The target is the PH domain of human Intersectin-1.

Target sequence: KFLHSGKLYKAKSNKELYGFLFNDFLLLTQITKPLGSSGTDKVFSPKSNLQYKMYKTPIFLNEVLVKLPTDPSGDEPIFHISHIDRVYTLRAESINERTAWVQKIKAASE

Starting nanobody sequence: QVQLVESGGGLVQPGGSLRLSCAASGFTISNYYLTWVRQAPGKGPEWIADIDDDGDTERDDSTKGRFTISRDNAKNTLYLQMTSLKPEDTALYYCTADYVDLSRDIELYRYRGPGTQVTVSS

Predicted structure:
Amino acid sequence: KFLHSGKLYKAKSNKELYGFLFNDFLLLTQITKPLGSSGTDKVFSPKSNLQYKMYKTPIFLNEVLVKLPTDPSGDEPIFHISHIDRVYTLRAESINERTAWVQKIKAASE
Amino acid sequence: QVQLVESGGGLVQPGGSLRLSCAASGFTISNYYLTWVRQAPGKGPEWIADIDDDGDTERDDSTKGRFTISRDNAKNTLYLQMTSLKPEDTALYYCTADYVDLSRDIELYRYRGPGTQVTVSS
Repeated sequence: KFLHSGKLYKAKSNKELYGFLFNDFLLLTQITKPLGSSGTDKVFSPKSNLQYKMYKTPIFLNEVLVKLPTDPSGDEPIFHISHIDRVYTLRAESINERTAWVQKIKAASE
Repeated sequence: QVQLVESGGGLVQPGGSLRLSCAASGFTISNYYLTWVRQAPGKGPEWIADIDDDGDTERDDSTKGRFTISRDNAKNTLYLQMTSLKPEDTALYYCTADYVDLSRDIELYRYRGPGTQVTVSS
């Protein structure tokens, strides 16, 4: 069921996200514990070094179109996910990662 | 038994206002991500707004300033306040509730209501 995970960023704000791709949905999460936090509140995580909070509702793949930007030869590893008339514009860490995300999402959504 | 039930729809004139409710039973919405979606006949579903467990909201730009999502965890209810209604707002409005347990294994819990009809007609 689990297919792929990795860092993603919102293309405009550069907000760091972490994606979990399953065979039937994509889950976008955000890291809740910043590096170098000065807070005294110790947030317990289940043995991971990071804590995640759901960023948006799960994106079910039978409702999704994934698209590359109109200039797919560009230097930026950007892709688009269209879900329920909402568009997510995301940046992967590299062109190779963008290709992996796009291919795996398309394969899972078929 | 778990369910979400929407209410507050109906026939309203252009420029009017409605407040939709989405009442949950059989589970507590406190930790859930809540969403309003609408669907007009012959069209695909359209996301309207969502609100997370901390109260942070996001909404679609096309209804910006006219629709406001809110939640009342004590009443276990989600709301959508709609103002300046237009005929193009005519649709079935429904809510969803989503929770993902990110602890050991990622577990998804999703509920969806049957919807309440909103018809805006002069």

All structures here are predicted, and every binding outcome is computed from them rather than measured.

## Trial 1: Positions 98, 103 and 108

For the variant with Asp98 to Met, Ser103 to Tyr and Leu108 to Trp in the binder's CDR3, predicted binding persists at the same poor level. Neither it nor the starting design is placed reliably on the target, so contacts offer no explanation. The starting design remains the parent, the best design so far.

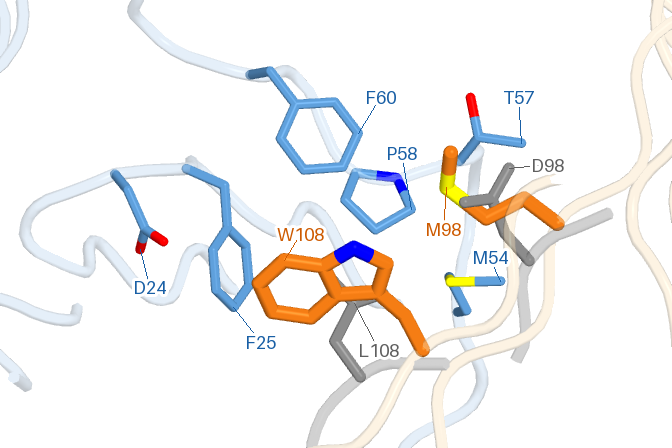
Asp98 to Met and Leu108 to Trp near target Phe25, Met54, Pro58 and Phe60, with old side chains gray, new ones orange and target residues blue. Here and below, any dashes link polar atoms that lie close in one sampled model; the description keeps to bonds found in a majority of the models.

## Trial 2: Position 54

Per the model, binding after Asp54 to Tyr in CDR2 moves slightly upward relative to the parent. An aromatic ring replaces a negative charge, but the pose is too uncertain to assign it a partner. The substitution is carried forward.

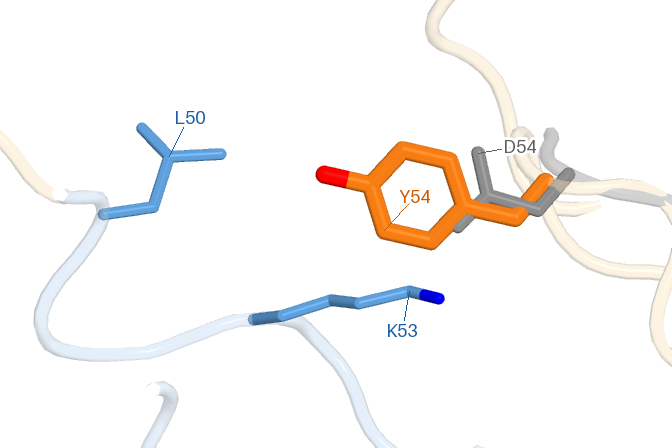
Asp54 to Tyr, with target Leu50 and Lys53.

## Trial 3: Position 108

Introduced into the parent, Leu108 to Trp produces a predicted loss in binding. The bulky indole may fit poorly in CDR3, although no dependable pose confirms this. Leu108 stays.

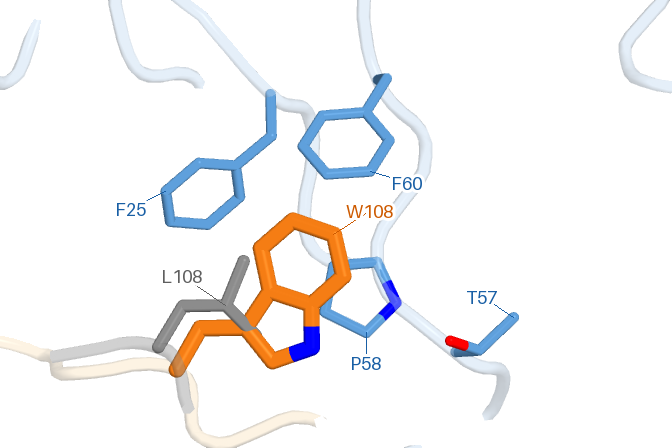
Leu108 to Trp, with target Phe25, Pro58 and Phe60.

## Trial 4: Position 108

For the Leu108 to His variant, the predicted strength of binding shrinks. Contacts remain unresolved, but a smaller, more polar ring is also a poor replacement for leucine, and it is dropped.

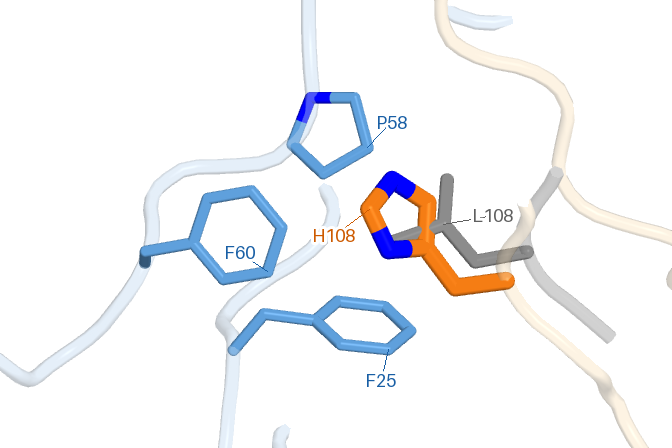
Leu108 to His, with target Phe25, Pro58 and Phe60.

## Trial 5: Position 100

After Val100 to Met in CDR3, modelled binding moves downward. Both residues are nonpolar, so length or branching may matter, though the binder's placement is still unsettled. Val100 is kept.

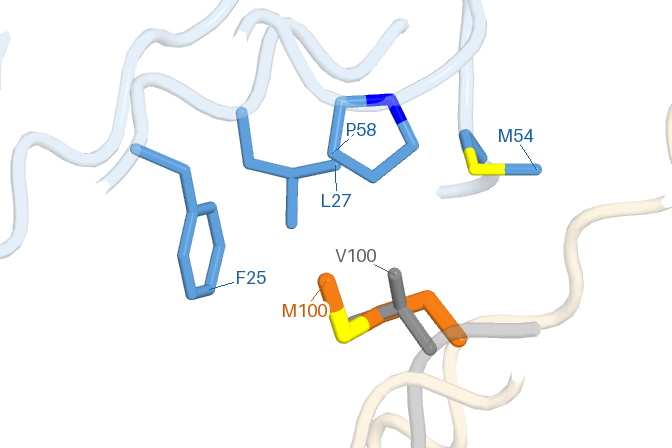
Val100 to Met, with target Phe25, Leu27 and Met54.

## Trial 6: Position 108

Leu108 to Ile produces a loss in computed binding, and the parent stands. Since even an isomer fares worse, the position may favor leucine's particular shape, an inference made without reliable contacts.

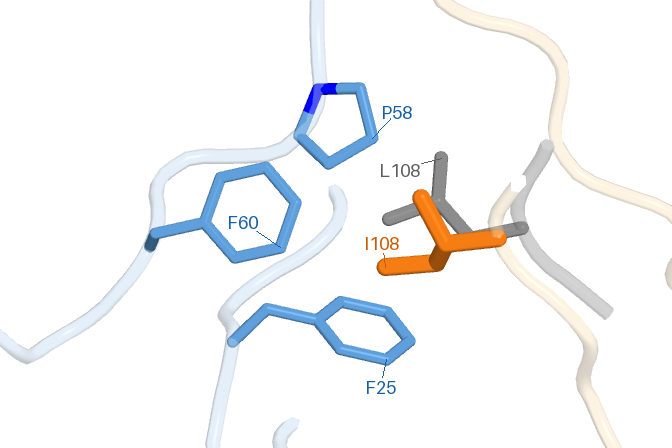
Leu108 to Ile, with target Phe25, Pro58 and Phe60.

## Trial 7: Position 110

For the Arg110 to Ile variant, predicted binding weakens. A long, cationic CDR3 side chain becomes short and branched, but the uncertain pose cannot show which property matters. Arg110 is retained.

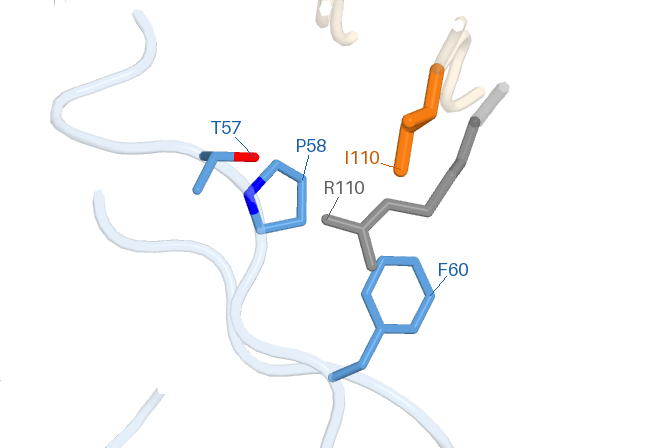
Arg110 to Ile, with target Thr57, Pro58 and Phe60.

## Trial 8: Positions 50, 108 and 110

With Asp50 to Tyr in CDR2, and Leu108 to Tyr and Arg110 to Leu in CDR3, modelled binding moves downward. Trading charges for hydrophobic surface yields no credible pose, and all three are discarded without their effects being separated.

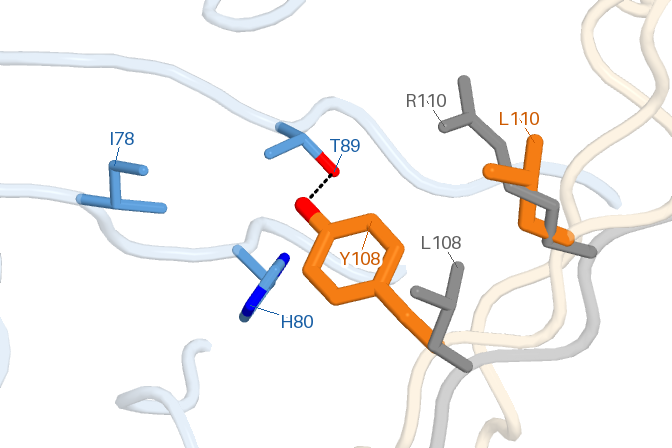
Leu108 to Tyr and Arg110 to Leu, the old binder laid onto the new pose, with target Ile78, His80 and Thr89.

## Trial 9: Positions 50, 52 and 102

Together, Asp50 to Tyr and Asp52 to Tyr in CDR2 and Leu102 to Trp in CDR3 produce a predicted loss in binding. Added aromatic bulk again leaves the complex ill defined, and the parent is unchanged.

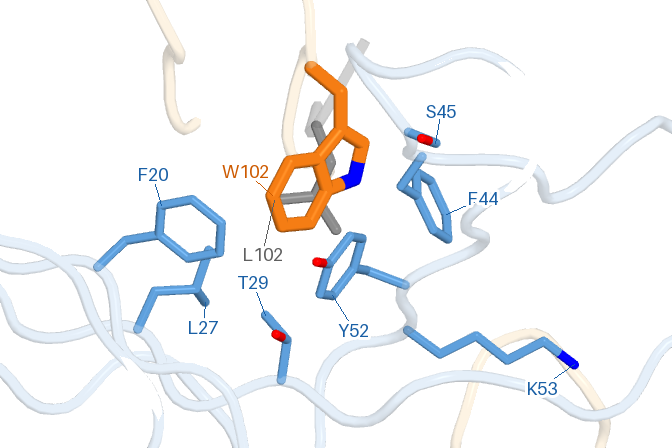
Leu102 to Trp, with target Phe20, Leu27, Phe44 and Tyr52.

## Trial 10: Positions 33 and 52

For the variant with Tyr33 to Val in CDR1 and Asp52 to Asn in CDR2, the predicted strength of binding grows. A defined pose now emerges. Val33 rests against target Met54, Lys56 and Thr57, while Asn52 only grazes target Gln30, Met54 and Tyr55. The smaller valine may let the surfaces meet, and the neutral amide may be easier to bury than a carboxylate, but neither effect is isolated. Both are carried forward.

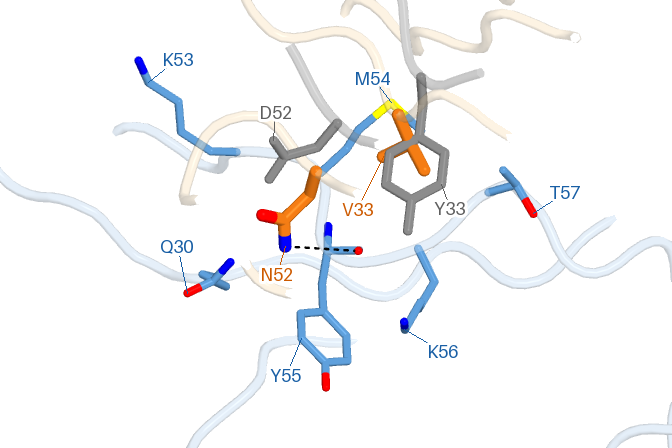
Tyr33 to Val and Asp52 to Asn, with target Gln30, Met54, Tyr55, Lys56 and Thr57.

## Trial 11: Positions 54 and 110

Per the model, binding after Tyr54 to Asp and Arg110 to Tyr moves downward. Asp54 forms a salt bridge with target Lys53, where the tyrosine packed, and Tyr110 keeps the arginine's contact with target Phe60. Although the framework gains contact with target Ile84, binder Asp56 and Glu58 lose their salt bridges to target Lys15 and Lys56, and binder Glu46 approaches the like-charged target Asp85. These costs may outweigh the new ion pair. The variant is set aside.

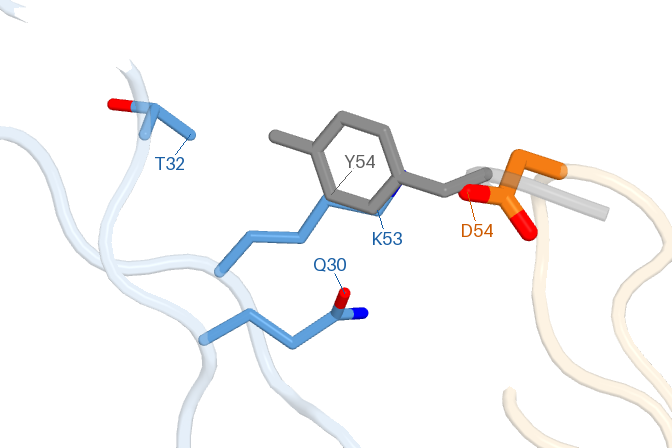
Tyr54 to Asp, with target Gln30, Thr32 and Lys53.

## Trial 12: Position 54

Introduced into the parent, Tyr54 to Gly produces essentially no net change in predicted binding. Packing against target Lys53 disappears, but binder Asp53 pairs with that lysine and binder Glu58 hydrogen-bonds to target Tyr55, perhaps in compensation. The ring appears dispensable, though the parent keeps it.

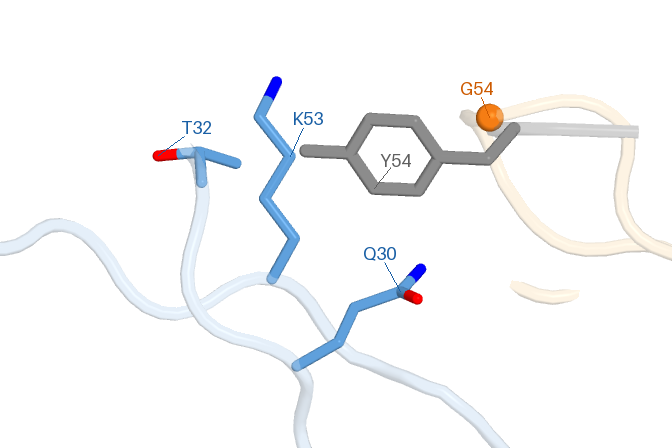
Tyr54 to Gly, with target Gln30, Thr32 and Lys53.

## Trial 13: Position 33

For the Val33 to Ile variant, computed binding strength shrinks. Isoleucine keeps the valine's partners and reaches target Tyr55 too, yet binder Tyr99 and Leu102 part from target Met54 and Phe20, respectively. Despite some new contacts elsewhere, the extra carbon may shift a snug fit. Val33 stays.

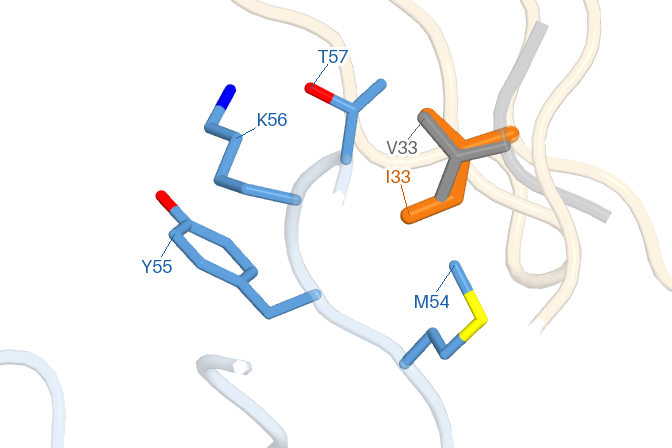
Val33 to Ile, with target Met54, Tyr55, Lys56 and Thr57.

## Trial 14: Positions 56, 106 and 109

After Asp56 to Glu in CDR2, with Ile106 to Gly and Tyr109 to Gln in CDR3, modelled binding moves upward. The longer Glu56 preserves the salt bridge to target Lys15, while the hydrogen bond to target Gln30 passes to binder Tyr54. Gly106 merely brushes target Phe22, against which isoleucine packed, and position 109 has no lasting partner before or after. The contacts do not readily explain the gain. All three enter the parent.

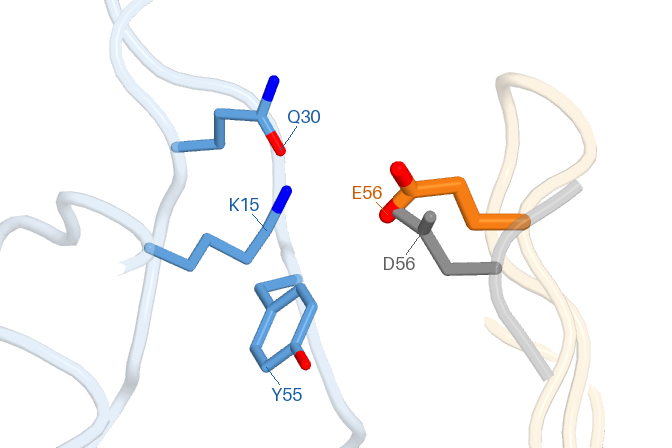
Asp56 to Glu, with target Lys15, Gln30 and Tyr55.

## Trial 15: Position 52

Asn52 to Val produces no appreciable change in predicted binding. Valine turns a glancing contact with target Tyr55 into packing, and neighboring CDR2 residues gain hydrogen bonds. However, binder Asp98 leaves target Thr57 and binder Leu102 leaves target Tyr52, so the changes may cancel. Asn52 is kept.

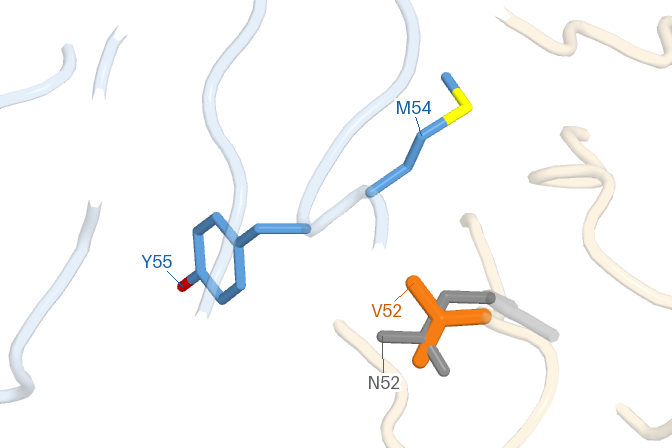
Asn52 to Val, with target Met54 and Tyr55.

## Trial 16: Position 98

For the Asp98 to Ala variant, the predicted strength of binding grows. The CDR3 aspartate lies against target Thr57 and Pro58, whereas alanine touches only the proline. A methyl group plausibly suits that nonpolar ring and avoids the cost of stripping water from an unpaired charge. Methionine also removed the charge in trial 1, without benefit, but it is larger and came with other substitutions. Ala98 is carried forward.

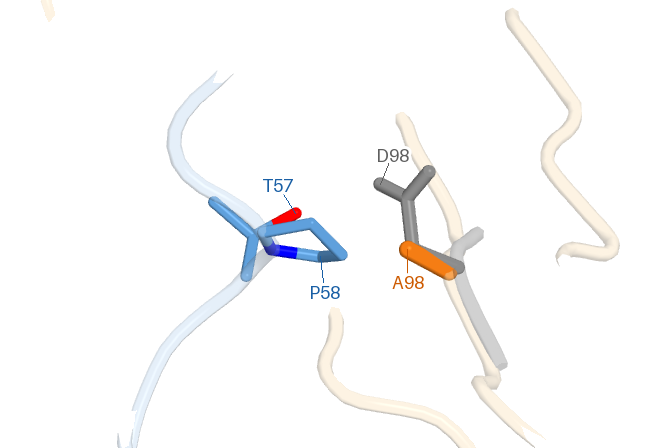
Asp98 to Ala, with target Thr57 and Pro58.

## Trial 17: Positions 54, 105 and 110

Per the model, binding after Tyr54 to Gly, Asp105 to Gly and Arg110 to Tyr moves slightly upward. Gly54 gives up target Gln30 and Lys53, and binder Glu56 takes over the hydrogen bond to Gln30. In CDR3, position 105 remains marginal, Tyr110 maintains packing against target Phe60, and Leu102 exchanges target Phe22 and Leu27 for Phe44. Removing an acid near these aromatic residues may help, but no single substitution can be credited. All three are adopted.

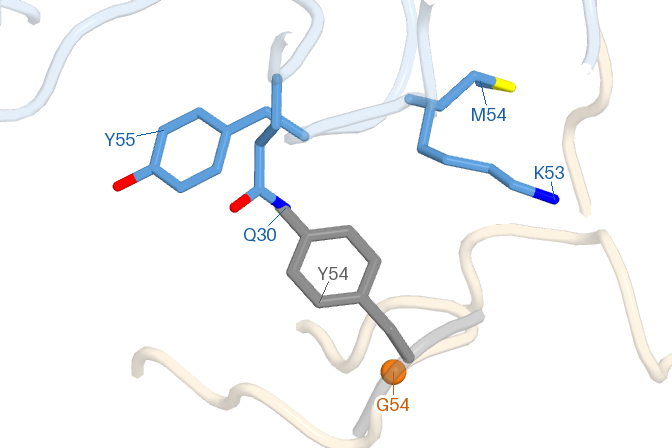
Tyr54 to Gly, with target Gln30, Lys53, Met54 and Tyr55.

## Trial 18: Position 33

Introduced into the parent, Val33 to Asp produces a predicted loss in binding. Aspartate retains target Met54 but loses Lys56 and Thr57, forming no salt bridge with the lysine, and binder Glu56 loses target Lys15 and Gln30. The site seems to need compact nonpolar packing more than charge, and Val33 remains.

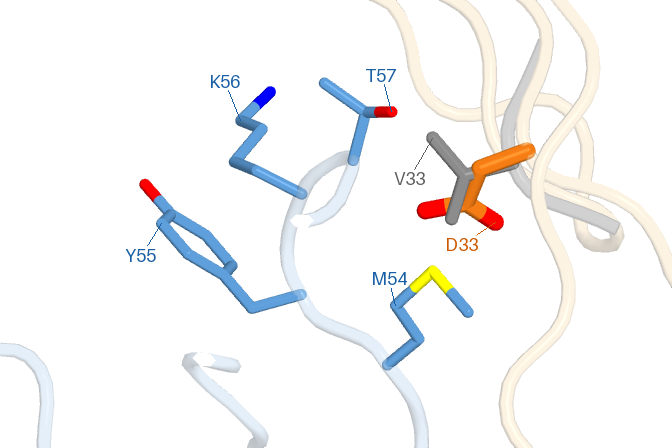
Val33 to Asp, with target Met54, Tyr55, Lys56 and Thr57.

## What the predictions favor

The best design is that of trial 17, predicted to bind far better than the start, with moderate confidence in its interface. It differs from the start at Val33, Asn52, Gly54, Glu56, Ala98, Gly105, Gly106, Gln109 and Tyr110.

Final sequence: QVQLVESGGGLVQPGGSLRLSCAASGFTISNYVLTWVRQAPGKGPEWIADINDGGETERDDSTKGRFTISRDNAKNTLYLQMTSLKPEDTALYYCTAAYVDLSRGGELQYYRGPGTQVTVSS

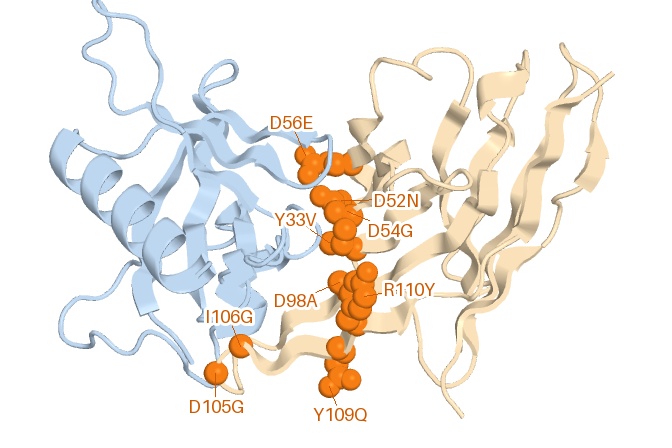
The final complex, target pale blue and binder pale orange, with side chains that differ from the start as orange spheres.

The predictions favor modestly sized nonpolar side chains at the center of the interface. Binder Val33 meets target Met54, Lys56 and Thr57, and binder Ala98 meets target Pro58. Further along CDR3, Val100 covers target Phe25, Leu27 and Met54, Leu102 lies against target Phe20, Phe44 and Tyr52, and Leu108 and Tyr110 share target Phe60.

Around this core, the modelled complex pairs CDR2 acids with basic residues: Asp50 and Glu58 with target Lys56 and Arg86, and Glu56 with target Lys15. Binder Asp101 and Ser103 hydrogen-bond to target Asn49, and framework Pro45 and Trp47 rest on target Ile84 and Arg86. None of these positions is tested alone, nor are binder Glu46 and Asp60, which may repel target Asp85.

The predictions argue against aspartate at binder positions 33 and 98, against enlarging Val33 or Val100, and against replacing Leu108 with a ring or even its isomer. They favor closely fitting aliphatic side chains on this target's hydrophobic surface, with acids at positions 50, 56 and 58 to meet its positive charges.